Client: What is the target, and where does the binder sit on it?

Consultant: It is an archaeal peptidase inhibitor of the chagasin family, I42. The site is made largely of loops, with a short helical segment and a few strand residues.

Client: Here is the target sequence: MELTKGQTLNVTLEANPSTGYSWEVVELNNNILRQIGEPEYQQISNFTSEHPVVGAPVMQNFRFEIINTGQTTLKLVYRRPWEKDAAPSNNFSVDLVVR

And here is the starting design, a 94-residue minibinder: SKNYYLKLNEGEYKDGGKEKAWFVLEVLQSKENIKKIKKKALDFAKKNGFTAFPIDIGKMVTVVILLPKKEDSKKVLKFIKDIAKEFGLKFIKN

Folding the sequences together gives this model.
Amino acid sequence: MELTKGQTLNVTLEANPSTGYSWEVVELNNNILRQIGEPEYQQISNFTSEHPVVGAPVMQNFRFEIINTGQTTLKLVYRRPWEKDAAPSNNFSVDLVVR
Amino acid sequence: SKNYYLKLNEGEYKDGGKEKAWFVLEVLQSKENIKKIKKKALDFAKKNGFTAFPIDIGKMVTVVILLPKKEDSKKVLKFIKDIAKEFGLKFIKN
Repeated sequence: MELTKGQTLNVTLEANPSTGYSWEVVELNNNILRQIGEPEYQQISNFTSEHPVVGAPVMQNFRFEIINTGQTTLKLVYRRPWEKDAAPSNNFSVDLVVR
Repeated sequence: SKNYYLKLNEGEYKDGGKEKAWFVLEVLQSKENIKKIKKKALDFAKKNGFTAFPIDIGKMVTVVILLPKKEDSKKVLKFIKDIAKEFGLKFIKN
């Protein structure tokens, strides 16, 4: 993925927090990327009901500012944050080239 | 709909050779009552030496409760039953 300094990168991943699982950042180069605020949760509203469904999956949104040129890899894992020794149940990785 | 719901998940995990427990409750309730439920959960955790943290998700809240000893799970189950009764929450199974 090619980016330019000053852009905002959004990473939006499906999660089900009722299971205790969430996405967390495990590889971030703070010289190139800066995470903006806390990750946000968004309900998926296109289910058959207009009301929120308890236990249904949601979207977890991570925001990053591109602060310097270079090359880096951004990695996130999907796990329960208290189960530090467990293998993640899912992974996300993207290679970034900032010009 | 006027119905309010609670979904509960639970499990065990090891940390430093100790058998611990976790509970995750997700609650659909009015915004005012979610604030009360969050406060009750945090106070309950503090009183018992548990860790609790809430995650707000639109009109719902998820509350994680971590127990240093799995043997204390009965206290959490009683608390959750009391919350469900007080706030008129129906239990959901997947």

How do they meet?

Consultant: Four binder strands face the target around P17 and S18, Y41, the loop from P52 to G55, and the loop carrying R80 and W82. Every structure and binding verdict here comes from computation, not experiment. Each mutant is compared with its parent, the best design so far.

Client: What is your verdict on Y5I with W22I: a help, a hindrance, or neither?

Consultant: A large predicted hindrance. In the parent, Y5 on strand 1 grazes target V54, while W22 on strand 2 lies against target R80 and W82. The mutant cannot be placed reliably. Losing the broad tryptophan ring is a plausible cause, but the two mutations are not separated.

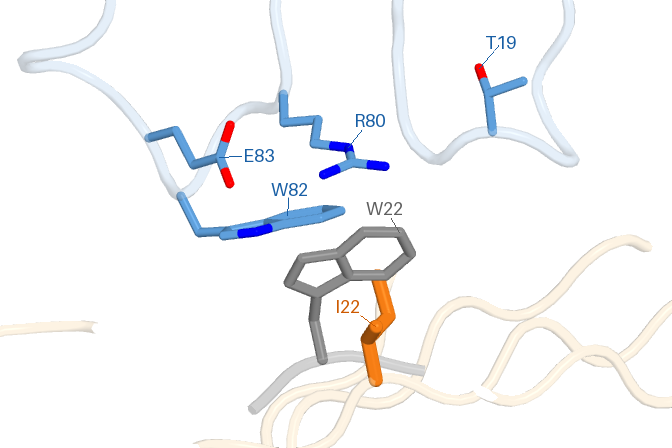
W22I near target T19, R80, W82 and E83, with the old side chain gray, the new one orange and target residues blue. Dashes in these pictures mark polar contacts in a single prediction; some don't hold up in repeat predictions, and the text doesn't count them.

Client: Does binding rise after K7R with Y13L?

Consultant: No, it is predicted to fall sharply. On the parent's strand 1, K7 rests against target G55 and Y13 against target W82. The mutant has no trustworthy bound arrangement, so contacts cannot tell us whether the bulkier charged group or the missing ring matters more.

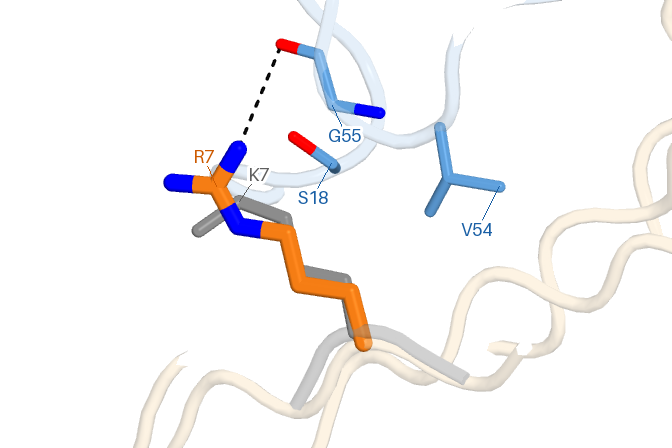
K7R beside target S18, V54 and G55.

Client: Does N9K with L66F weaken or strengthen binding?

Consultant: It greatly weakens modelled binding. The parent's N9, on strand 1, hydrogen-bonds to the backbone of target S18, and L66, on strand 4, meets target W82. Both replacements are larger and might crowd the interface, but the mutant's placement is too uncertain to show that.

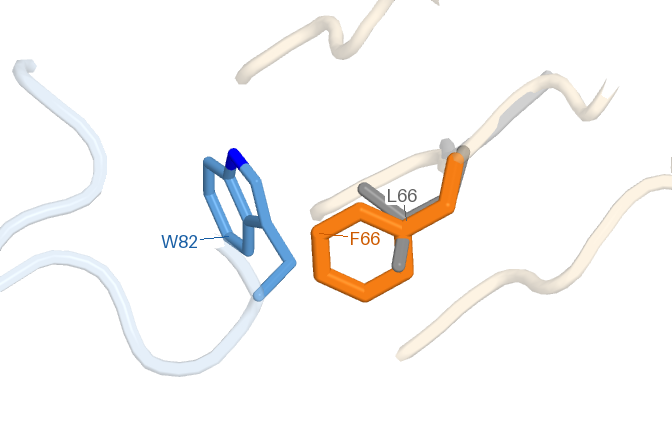
L66F near target W82, with the mutant laid onto the parent's pose.

Client: Is Y5Q a help, a hindrance, or neither?

Consultant: A predicted help, and this mutant becomes the parent. Where tyrosine only brushes target V54, glutamine packs against it and hydrogen-bonds to the backbone of target P52 and V54. A flexible amide seems well suited to this loop's exposed backbone.

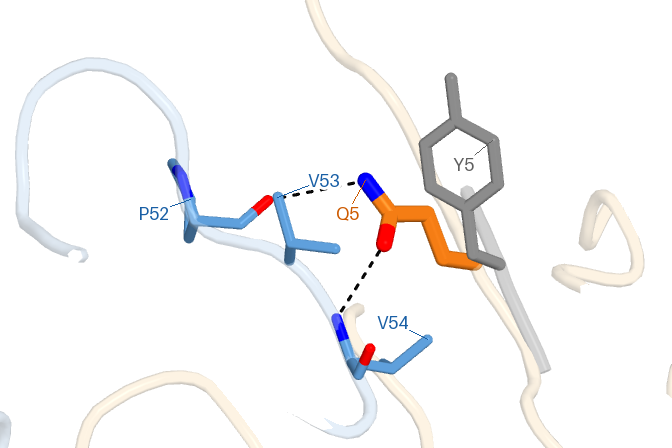
Y5Q beside target P52, V53 and V54.

Client: Tell me whether binding rises after Q5F with M60F.

Consultant: No, computed binding drops steeply. F5 still touches target V54, but its ring cannot make glutamine's hydrogen bonds. On strand 4, F60 keeps methionine's contacts with target V53 and V54 and adds P52. The lost bonds are a likely cost, though the bulk of F60 may contribute.

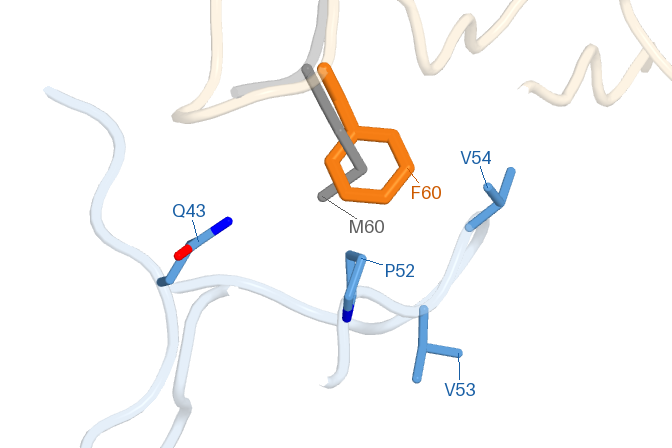
M60F near target Q43, P52, V53 and V54.

Client: Does D56N with L66Q strengthen binding or weaken it?

Consultant: It weakens predicted binding. On strand 3, N56 loses aspartate's faint contact with target Y41. Q66 still meets target W82, but a polar amide probably suits that ring less than leucine does. Elsewhere, binder V24 loses target W82, and binder I57 shifts from target P17 toward Q42 and Q43.

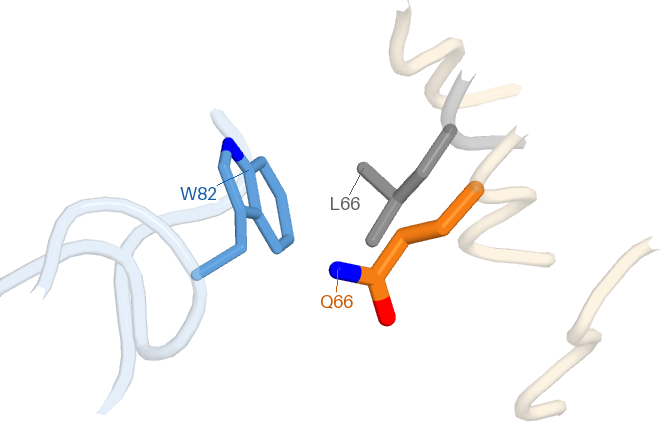
L66Q beside target W82.

Client: What is your verdict on Y13R?

Consultant: A hindrance, by prediction. Arginine gives up tyrosine's packing against target W82 for a hydrogen bond to its backbone and contact with target E83. Binder D15 also comes near target D85, pairing like charges. The new bond apparently fails to repay these costs.

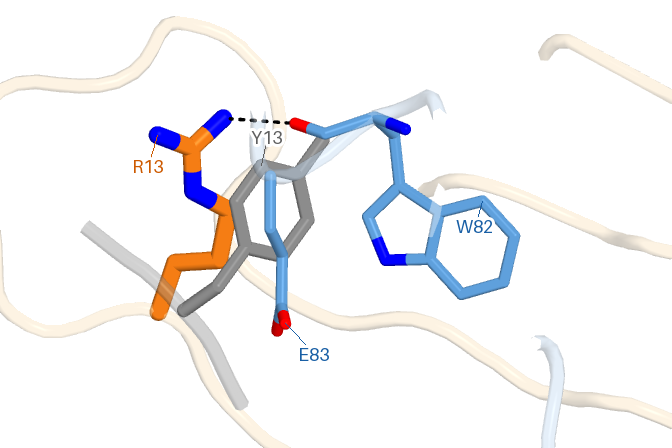
Y13R beside target W82 and E83.

Client: Does binding go up with E12S and I57L?

Consultant: No, it stays about level in the model, so neither is kept. Position 12, on strand 1, only skims target E83 either way. On strand 3, L57 retains target Y41 but loses P17, while binder K7 picks up target S18. Leucine seems a tolerable hydrophobic substitute here.

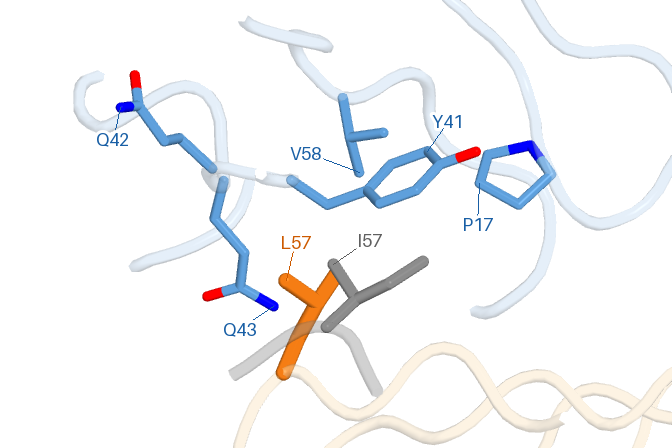
I57L among target P17, Y41, Q42, Q43 and V58.

Client: Does V24A weaken or strengthen binding?

Consultant: Neither; predicted binding is steady, and the parent stays. Valine, on strand 2, contacts target S18 and W82, whereas alanine scarcely reaches target P17, S18 and G20. Binder W22 and I55 gain contacts with target T19 and P17 respectively, which may compensate.

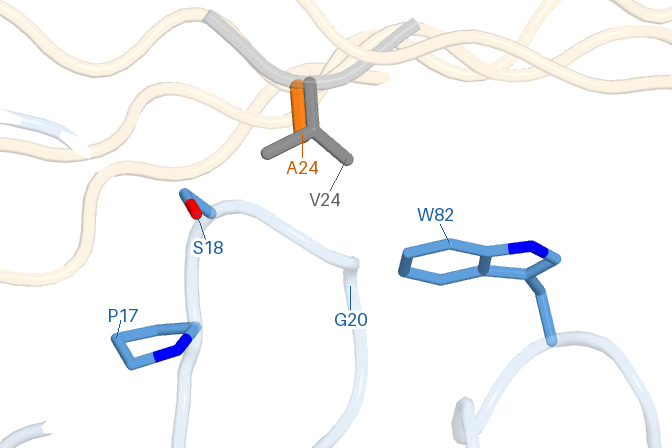
V24A near target P17, S18, G20 and W82.

Client: Would you call K7L with M60I a help or a hindrance?

Consultant: A help in the predictions, and both join Q5 in the new parent. L7 keeps lysine's contact with target V54 but leaves G55, and I60 meets target P52 instead of V53 and V54. Binder I57 trades target P17 for Q43, and binder V24 loses target W82. Branched hydrocarbon side chains plausibly suit the loop's valine and proline, but neither mutation can take the credit alone.

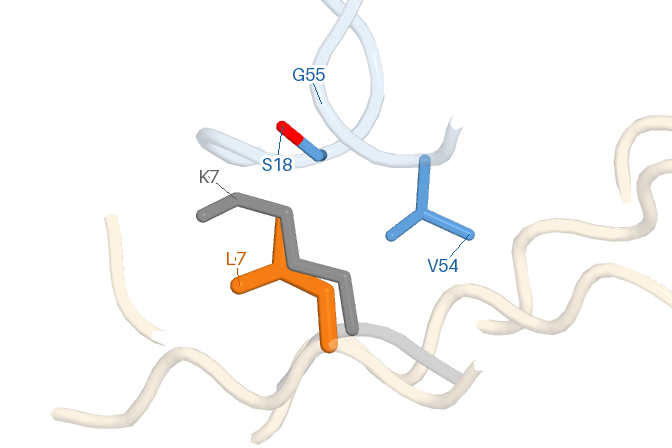
K7L beside target S18, V54 and G55.

Client: Does binding rise after L7V?

Consultant: No, it is expected to fall a long way. Valine still touches target V54, but binder Q5 loses its hydrogen bond to that residue, and I92, in a binder loop, loses contact with it too. Leucine's extra reach may support the fit of these neighbours.

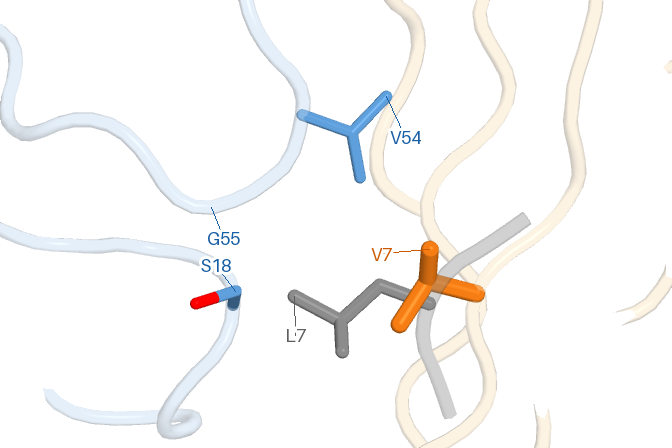
L7V beside target S18, V54 and G55.

Client: Is binding weaker or stronger with Y13W and L66F?

Consultant: Weaker, as modelled. Both enlarged side chains still contact target W82, but F53, on binder strand 3, no longer does. Extra bulk around that tryptophan may displace an existing partner.

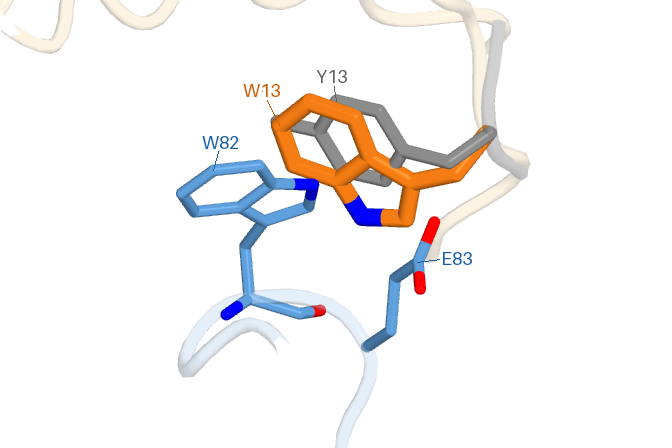
Y13W beside target W82 and E83.

Client: How about W22Y with I60E: help, hindrance, or neither?

Consultant: A predicted hindrance. Y22 keeps contact with target R80 and W82 and adds a hydrogen bond to that arginine. E60, however, only grazes target P52, V53 and V54. Among other shifts, binder T62 loses target P17 and binder I92 loses target V54. A carboxylate probably suits this nonpolar stretch poorly, though the smaller ring at 22 may also cost something.

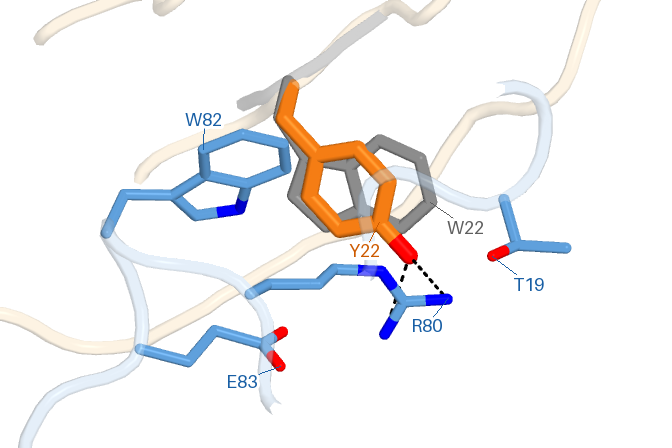
W22Y near target T19, R80, W82 and E83.

Client: Can you determine whether binding rises after L7E with L28Y?

Consultant: It falls, in the computation. E7 stays against target V54 and adds a hydrogen bond to the backbone of target G55. Y28, on strand 2, meets target P52 as leucine does, while binder I92 loses target V54. Stripping water from a charge beside valine may outweigh the new bond, but tyrosine's share is unknown.

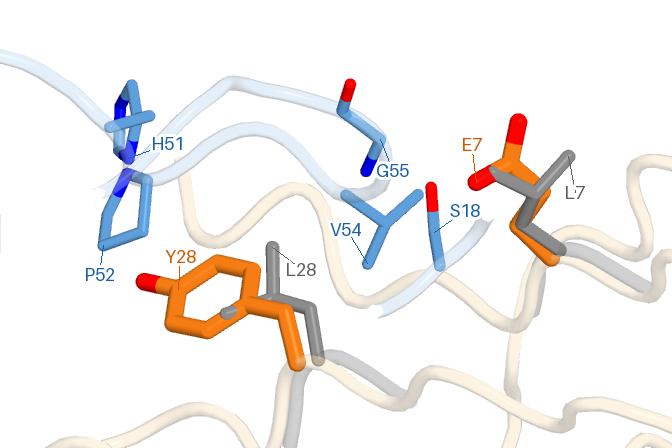
L7E and L28Y near target S18, H51, P52, V54 and G55.

Client: Does Q5E with E26A weaken or strengthen binding?

Consultant: It is predicted to weaken it. E5 loses glutamine's hydrogen bond and most of its contact with target V54; charged glutamate lacks the amide's donor group. On strand 2, alanine gives up E26's bond to the backbone of target G55 and hardly reaches target S18 and V54. Either loss could matter.

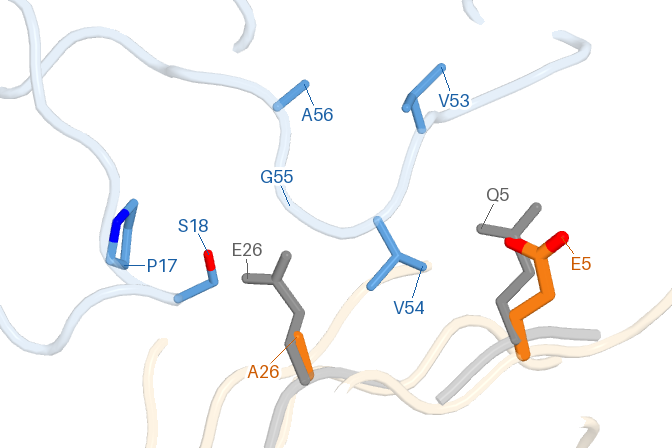
E26A and Q5E near target P17, S18 and V53 through A56.

Client: Does V64I help, hinder, or do neither?

Consultant: Neither, really, in the model, so valine stays. Both side chains reach target W82 from strand 4. Binder F53 loses its contact with that ring, perhaps offsetting anything the added carbon offers.

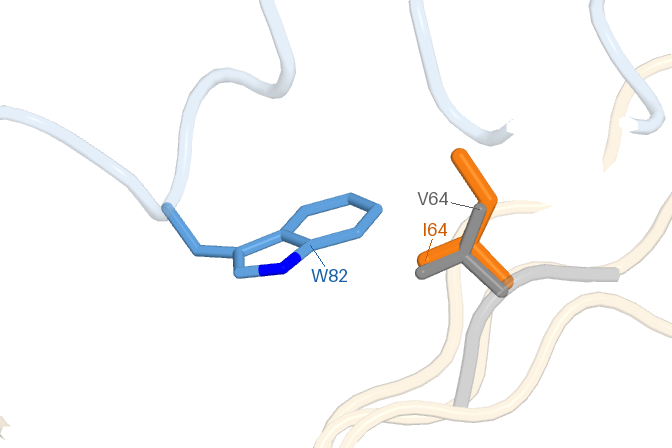
V64I beside target W82.

Client: Does binding increase after S1K with N9E?

Consultant: No, predicted binding stays flat, and the parent is unchanged. Binder position 1, at the chain's tip, has no lasting target contact either way. E9 loses asparagine's hydrogen bond to target S18 and just brushes it, suggesting that this bond is dispensable.

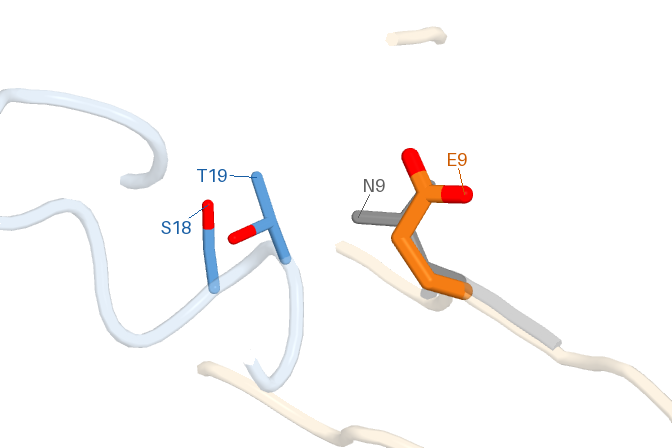
N9E beside target S18 and T19.

Client: Does E12L strengthen or weaken binding?

Consultant: Neither; computed binding holds steady, and the mutation is not kept. Leucine, like glutamate, makes only glancing contact with target E83. This position seems too peripheral for its chemistry to count for much.

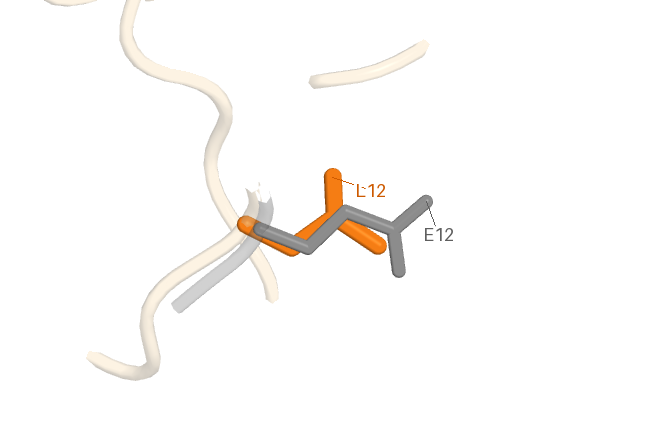
E12L, with no target residue close enough to be drawn.

Client: What is your verdict on K90E?

Consultant: Neither help nor hindrance is predicted, so lysine stays. This binder loop position has no persistent contact with the target before or after, which probably explains why reversing its charge does so little.

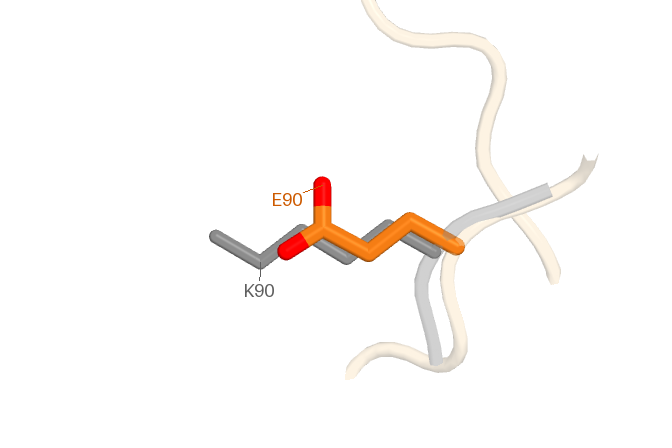
K90E, with no target residue near enough to be shown.

Client: Which design comes out best overall?

Consultant: The one carrying Y5Q, K7L and M60I, which is predicted to bind far better than the start and has a confidently modelled interface. Its sequence is: SKNYQLLLNEGEYKDGGKEKAWFVLEVLQSKENIKKIKKKALDFAKKNGFTAFPIDIGKIVTVVILLPKKEDSKKVLKFIKDIAKEFGLKFIKN

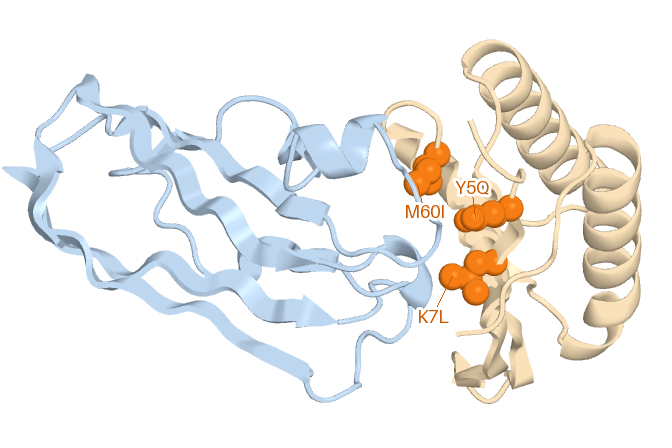
The whole final complex, with the target pale blue, the binder pale orange and side chains that differ from the start as orange spheres.

Client: So what does this target want from a binder?

Consultant: Along the target's P52 to G55 loop, the predictions favor backbone hydrogen bonds combined with nonpolar packing. Binder Q5 and E26 supply the bonds, while L7, L28, I60 and I92 supply hydrophobic surface. The clearest evidence, from single mutations, is for an amide at 5 and for leucine over the shorter valine at 7.

Around target W82, they favor keeping binder aromatics Y13, W22 and F53 beside moderately sized aliphatic side chains at 64 and 66. Binder I55 and I57 cover target Y41. The changes tried at binder positions 1, 12, 24 and 90 make little predicted difference.

They argue against arginine at binder position 13. With less certainty, because the mutations come in pairs, they also disfavor acidic residues at 5, 7 or 60, trimming 22 or 26, a polar residue at 66, and enlarging 13 and 66 together. An added hydrogen bond is no guarantee of better predicted binding when the packing around it is lost.